Minibinder variants against a Bacteroidota Nudix hydrolase domain-containing protein

The site on this Nudix hydrolase domain-containing protein from Bacteroidota consists mostly of loops and strands, where hydrophobic side chains lie among charges and exposed backbone. A binder has to cover the nonpolar surface while giving partners to the polar groups it shields from water. All structures and binding outcomes here are computed predictions, untested by experiment.

Target sequence: MNFCSNCGSDALKWEIPLGDNRPRYQCSNCGTIFYQNPKIVVGCLALWEGKVLLCKRGIEPRKGLWNLPAGYLENGETVESGALRELWEEAGAKLKLWHQHTLYSLTHVNQVYIHFIGDLIEGKHHAGEETLDSQLFAPEDIPWSSIAFTSTEFAIRRYLESDTTPDTPIVHLGEYIPK

Starting minibinder, 94 residues: GKLEKYLEWYEKKFGMDYFFGQLVNRIELEVGITEEKFKKKALEQVDNLADEFVSLVKQKDPDVDEKKLKEEAEERIEEEIKENIEDIYEGLPI

Predicted complex (target, then binder):
């Protein structure tokens, strides 16, 4: 940030405002304080006949690796509706929603991942424009060494390791741990 | 050195993940950015991150030698970026 978006001044300072716990950009000319907060990524663990739907990434980072369909939550969406929209965009798929499945923190890149879990409607899916391929994997066939993100691996493993059902709305909390 | 005192304070108050988050916030991300290009952009932020660190230290200790602290901080910041760049890149949004 090089200029105040309220008054146009370049007199920005980076300090902890009175009564605050984090540094903010503050305009010395008009006094406006600018906040930066984590972004929310929403996605789906879609199930069909005991298999997990994965999408092969068509763009960097991690092009060619497998991920759960996910993307940024948009203004005006609930977390559920955002997750369903991303599933449709990336995999051409619809979900009979069970409940939220995971909440996963990536504090080193200011992100929060929320995955929902449910039944893939009619088993239908296809690769969207940014997706190279979409595929249903039996648990034994999941390509663990080719999973794009730790948040995806966390979501899948917690499902496989637990008795998650439509009637057991347990949310698994996780966080990225550096090496 | 005096740098280590301020680094210990910073890490206790904010944590290193906060520092890396500030790095990511300063980078203009392109769709499909490669790790090599991301690393180059990250290293271009060393000066700015050092200025932010010095500004916070100055708020806490107004008598700090800003020039000396900035030079010392730039070296350490560059090291932290190089050591952690793969983890940061792996966490970038879709």
């Amino acid at each position: 940030m090089n200029f105040c978006s309220n008054c146009g001044s370049d007199a920005l300072k980076w300090e902890i405002p009175l009564g605050d716990n984090r540094p903010r950009y503050q305009c010395s000319n008009c006094g406006t304080i600018f906040y930066q907060n984590p972004k929310i990524v929403v996605g789906c663990l879609a199930l069909w006949e005991g298999k997990v739907l994965l999408c092969k990434r068509g763009i960097e980072p991690r092009k060619g690796l497998w991920n759960l369909p996910a993307g940024y939550l948009e203004n005006g969406e609930t977390v559920e509706s955002g997750a369903l929209r991303e599933l449709w965009e990336e995999a051409g798929a619809k979900l009979k929603l069970w409940h939220q499945h995971t909440l996963y923190s990536l504090t080193h890149v200011n992100q929060v991942y929320i995955h929902f879990i449910g039944d893939l409607i009619e088993g239908k899916h296809h690769a969207g424009e940014e997706t190279l391929d979409s595929q249903l994997f039996a648990p034994e066939d999941i390509p663990w060494s080719s999973i794009a993100f730790t948040s995806t691996e966390f979501a899948i493993r917690r499902y496989l390791e637990s008795d998650t059902t439509p009637d057991t709305p347990i949310v698994h909390l996780g966080e990225y741990i550096p090496k | 050195g005096k740098l280590e005192k301020y680094l210990e304070w910073y890490e206790k108050k904010f944590g290193m993940d906060y520092f890396f988050g500030q790095l990511v916030n300063r980078i203009e991300l392109e769709v499909g950015i490669t790790e090599e290009k991301f690393k180059k952009k990250a290293l271009e932020q060393v000066d700015n991150l050092a200025d932010e660190f010095v500004s916070l230290v100055k708020q806490k200790d107004p008598d700090v030698d800003e020039k000396k602290l900035k030079e010392e901080a730039e070296e350490r910041i560059e090291e932290e970026i190089k050591e952690n760049i793969e983890d940061i890149y792996e966490g970038l949004p879709i």

Each variant is made from, and compared with, the parent sequence, meaning the best design so far. Residues belong to the binder unless assigned to the target.

1. P93H replaces a proline in the C-terminal loop that rests against target Y72 and Q111. The short version: likely better binding. The histidine contacts target V41, A70, G71 and Y113 and hydrogen-bonds to Y113 and the A70 backbone, while its own backbone bonds to target Y72 and Q111. A polar ring probably suits this pocket by both filling it and pairing with its polar groups. P93H is carried forward.

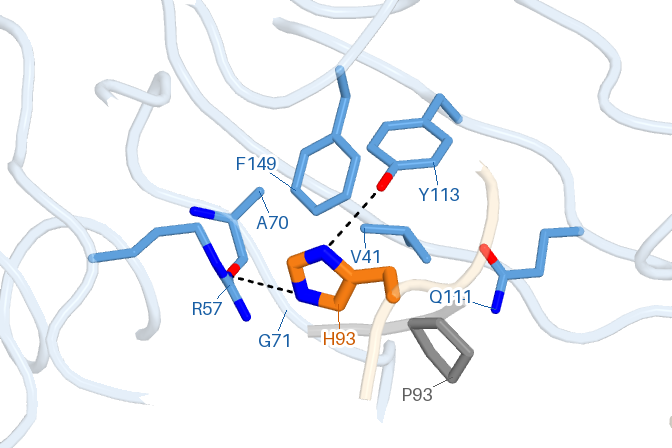
P93H beside target V41, A70, G71 and Y113, with the old side chain gray, the new one orange and target residues blue. In every panel, a dashed line is a polar contact in that particular model; the text follows the consensus of the predictions, so the two can differ.

2. Y18M changes a helix 2 tyrosine lying on target R22 and P23, and Q59S a helix 3 glutamine that touches target E15 and I16 and bonds to the I16 backbone. If both are made, binding is likely to be comparable. M18 keeps only target P23, and S59 only target E15. The lost contacts may be dispensable, or offset as F14 reaches target I16. Neither replacement is kept.

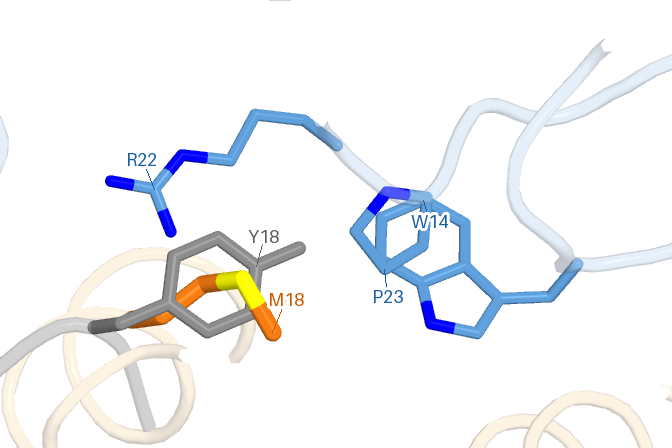
Y18M with target W14, R22 and P23.

3. Y89F removes the hydroxyl from a helix 4 ring set against target P61. Modelled in the complex, this variant is seemingly no different as a binder. Phenylalanine holds the same contact, suggesting that the ring is sufficient here. The parent sequence stays.

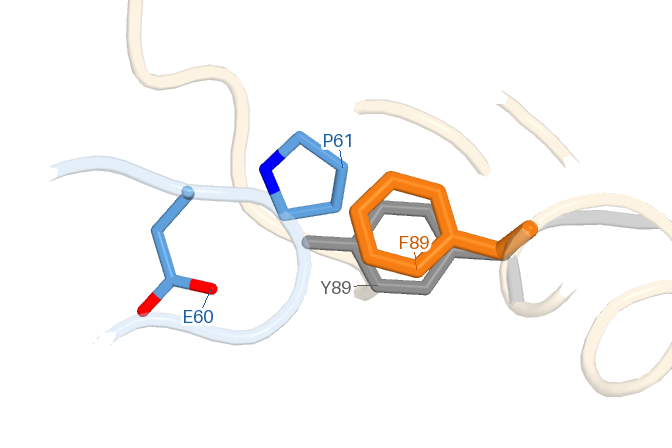
Y89F with target E60 and P61.

4. F20G removes a helix 2 side chain that leans on target H108. Per the model, binding moves downward. Glycine hardly reaches that histidine, and Y18 loses target R22 and P23. Lost packing is a likely cause, and glycine may also loosen the helix. F20 is retained.

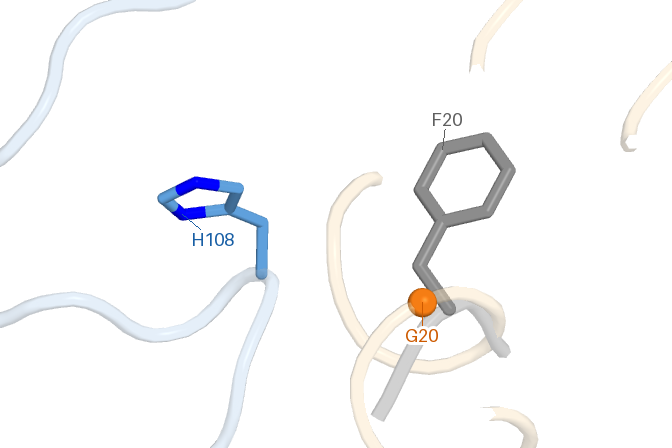
F20G with target H108.

5. E52V replaces a helix 3 glutamate that touches target W14 and hydrogen-bonds to target Y25, while L92Y replaces a loop leucine on target V109. In short, binding is likely worse. V52 keeps the tryptophan contact without the hydrogen bond, Y92 only grazes the target, and H93 loses target A70. Either the missing bond or a poorly fitting ring could be responsible, and both replacements are dropped.

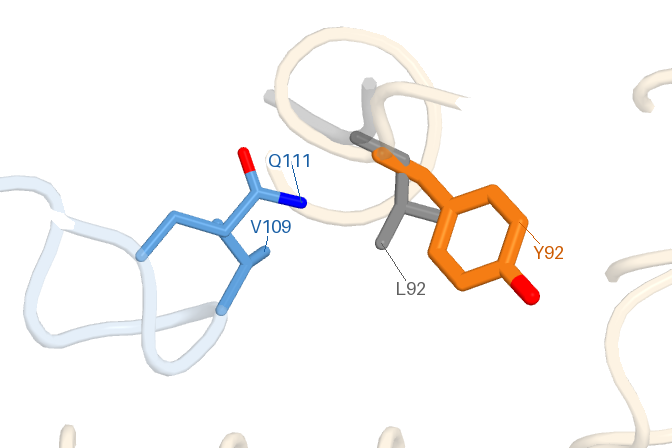
L92Y with target V109 and Q111.

6. F14W enlarges a helix 1 ring on target R22 and P23, and Q59N shortens the glutamine that meets target E15 and I16. With both made, binding is likely to be poorer. The new tryptophan keeps the old contacts, but N59 loses the bond to the target backbone and Y18 leaves target R22 and P23. Since the Q59S variant tolerates losing that bond, crowding by tryptophan is plausible, though not isolated. Neither is kept.

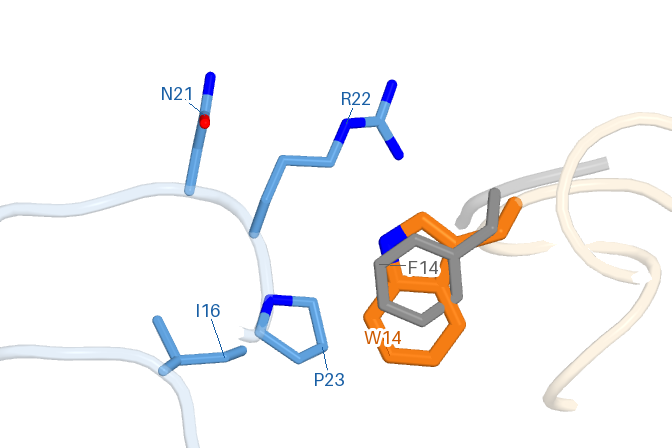
F14W with target I16, N21, R22 and P23.

7. D87L replaces a helix 4 aspartate that hydrogen-bonds to target Y176, pairs with target K179 and bonds through its backbone to target H108. L92Q changes the leucine on target V109. The modelled variant seemingly binds no differently. L87 lies against target H108 and Y176, and Q92 keeps the valine contact, so nonpolar packing may make up for the lost polar bonds. The parent sequence is unchanged.

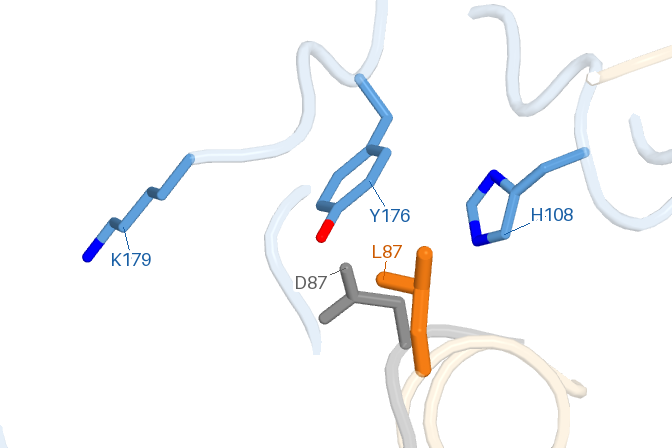
D87L with target H108, Y176 and K179.

8. D87M replaces the same aspartate, and G91H a helix 4 glycine that only skims target L106, H108, V109 and Q111. Predicted binding moves upward from the parent sequence. M87 meets target H108 and Y176, and H91 settles against target L106, H108, T150 and Y176. Filling the space beside the glycine may matter most, since L87 makes similar contacts without a gain, but neither replacement is tested alone. Both are carried forward.

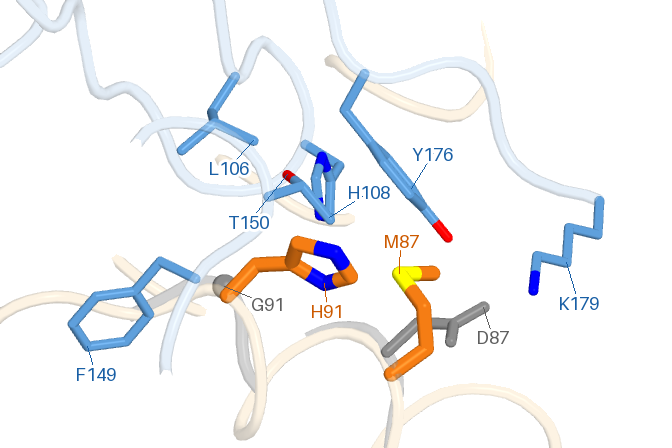
G91H and D87M with target L106, H108, T150 and Y176.

9. Y18F alters the tyrosine, now touching only target R22, and V31K a loop valine at the fringe of target I59 and E130. The short version for this pair: likely better binding. F18 spreads across target W14, R22 and P23, while K31 lies along target I59 and forms a salt bridge with target E130. Broader ring packing and charge pairing could each contribute. Both join the parent sequence.

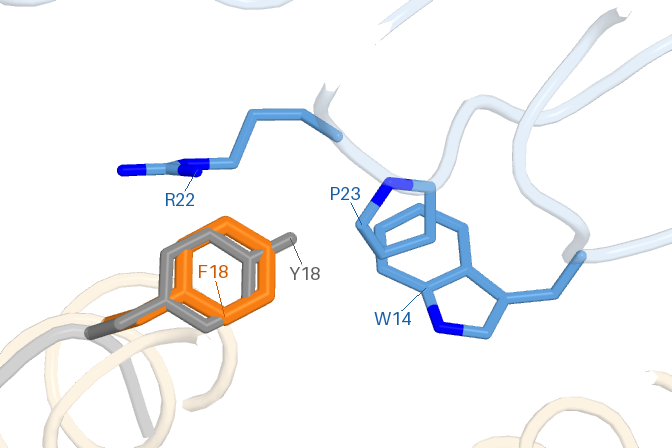
Y18F with target W14, R22 and P23.

10. D17N neutralizes a helix 2 aspartate that touches target T107 and H108 and hydrogen-bonds to the former. H91N replaces the histidine on target L106, H108 and Y176. If these are made, binding is likely to be poorer. N91 keeps those neighbors, but N17 makes no lasting contact and F18 loses its packing. This points toward position 17 without proving it. Neither is kept.

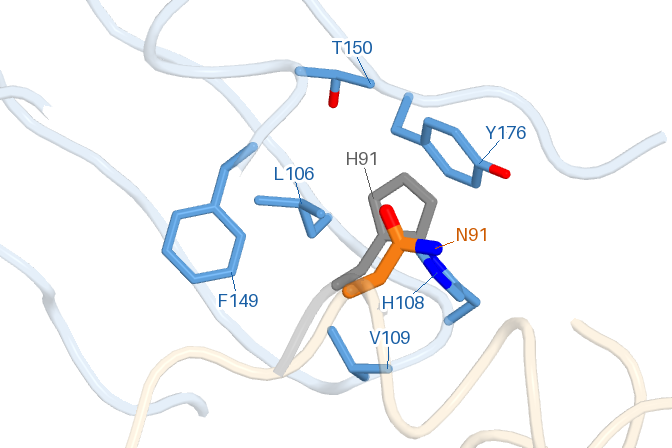
H91N with target L106, H108 and Y176.

11. Q22N shortens a helix 2 glutamine on target W14, and Q59Y puts a ring where glutamine bonds to the target I16 backbone. In the modelled complex, this variant is seemingly a far weaker binder. N22 scarcely reaches the tryptophan, Y59 finds no stable partner, and D17 loses target T107 and H108. Altered reach at either position may shift the binder's seating. Both are discarded.

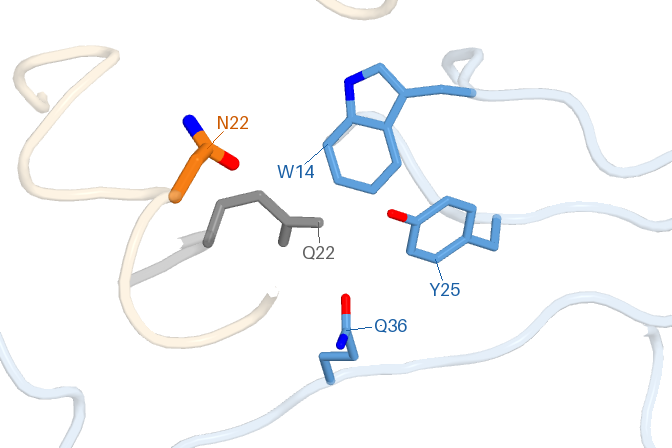
Q22N with target W14, Y25 and Q36.

12. N25K replaces a helix 2 asparagine that touches target Q36 and hydrogen-bonds to target N110. Y89F accompanies it, with the tyrosine now bonding to target E60 as well as touching target P61. Per the model, binding moves downward. Both positions keep their packing but lose their hydrogen bonds, and V24 leaves target V109. The earlier neutral Y89F result casts suspicion on lysine, although the hydroxyl may matter more in this setting. The parent sequence stands.

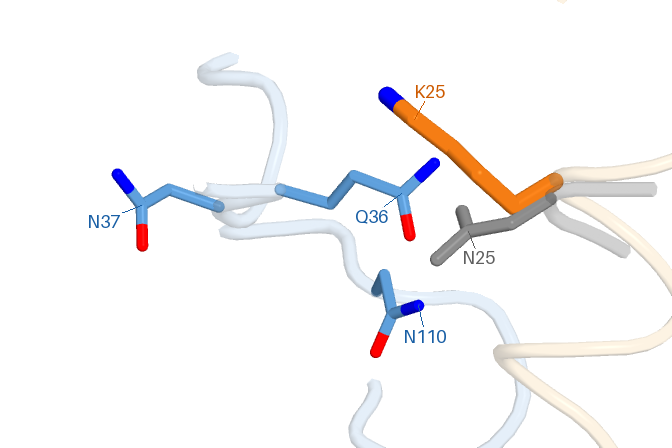
N25K with target Q36, N37 and N110.

13. D17S shortens and neutralizes the aspartate at target T107 and H108. In brief, binding is likely worse. Serine holds no steady contact, and F18 again comes away from target W14, R22 and P23. Asparagine shows the same pattern, so the carboxylate probably helps seat this end of helix 2. D17 stays.

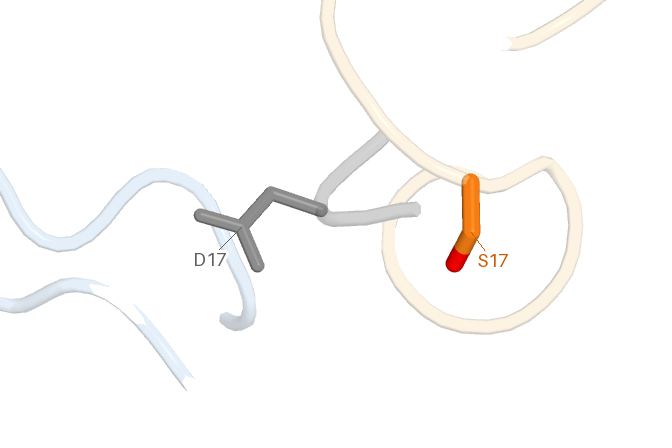
D17S, with the parent binder laid onto the variant's pose and no target residues drawn.

14. F18E puts an acid in place of the ring on target W14, R22 and P23. G32R replaces a loop glycine whose backbone bonds to that of target E60. With both made, binding is expected to be poorer. E18 trades the packing for a salt bridge to target R22, and R32 touches target I59 but loses the backbone bond. The new contacts apparently do not repay the losses, and neither replacement is kept.

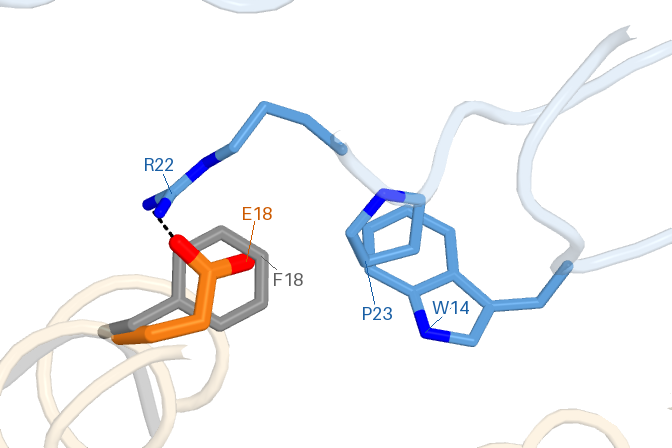
F18E with target W14, R22 and P23.

15. I33Y changes a loop isoleucine that brushes target E60 and P61, and H93N the histidine lodged among target V41, A70 and Y113. Modelled with the target, this variant is seemingly a far weaker binder. Y33 remains peripheral. N93 keeps its bonds to target Y72, Q111 and Y113 and touches target F149, but loses target V41 and A70, while D17 also disengages. An underfilled pocket is a plausible cause, though Y33 may contribute. Neither is kept.

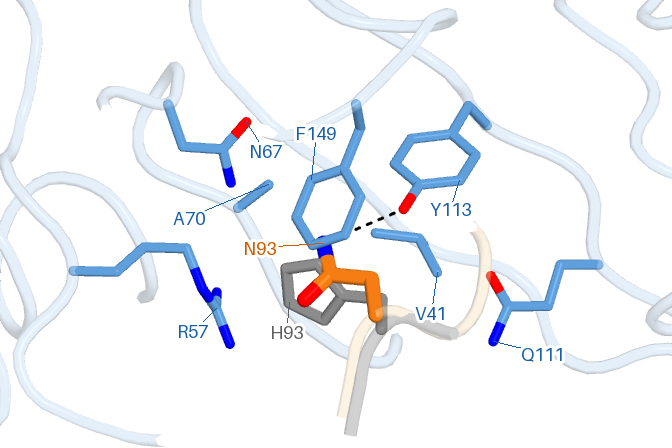
H93N with target V41, A70, Q111, Y113 and F149.

The best design overall is variant 9, which carries Y18F, V31K, D87M, G91H and P93H. It is predicted to bind far better than the starting design, and its interface is modelled with confidence.

Final sequence: GKLEKYLEWYEKKFGMDFFFGQLVNRIELEKGITEEKFKKKALEQVDNLADEFVSLVKQKDPDVDEKKLKEEAEERIEEEIKENIEMIYEHLHI

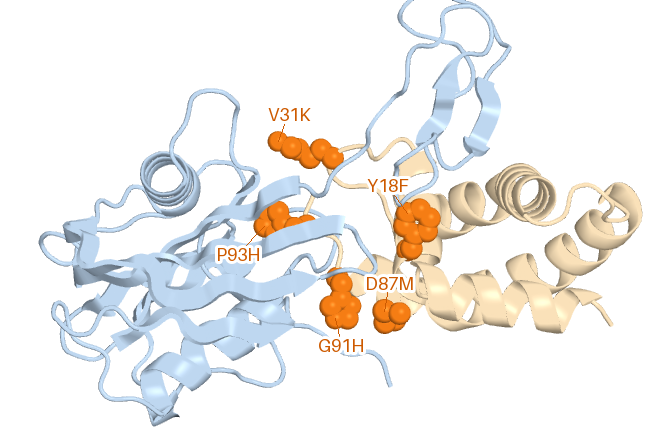
The final complex, with the target pale blue, the binder pale orange and side chains that differ from the start as orange spheres.

The predictions favor a binder whose C-terminal end fills the available space. Histidine at 93, packing and hydrogen-bonding among target V41, A70 and Y113, is the only gain traced to a single replacement. M87 and H91 are favored together around target H108 and Y176. Along helix 2, single replacements support aspartate at 17 for target T107 and phenylalanine over glycine at 20 for target H108. A nonpolar ring at 18, facing target W14, R22 and P23, is favored jointly with lysine at 31 near target E130.

The predictions disfavor trimming the side chains at 17 and 20. Paired replacements also argue, less specifically, for keeping the polar residues Q22, N25 and E52 and the glycine at 32, and for avoiding an acid at 18, a smaller side chain at 93, or added aromatic bulk at 14, 33, 59 and 92.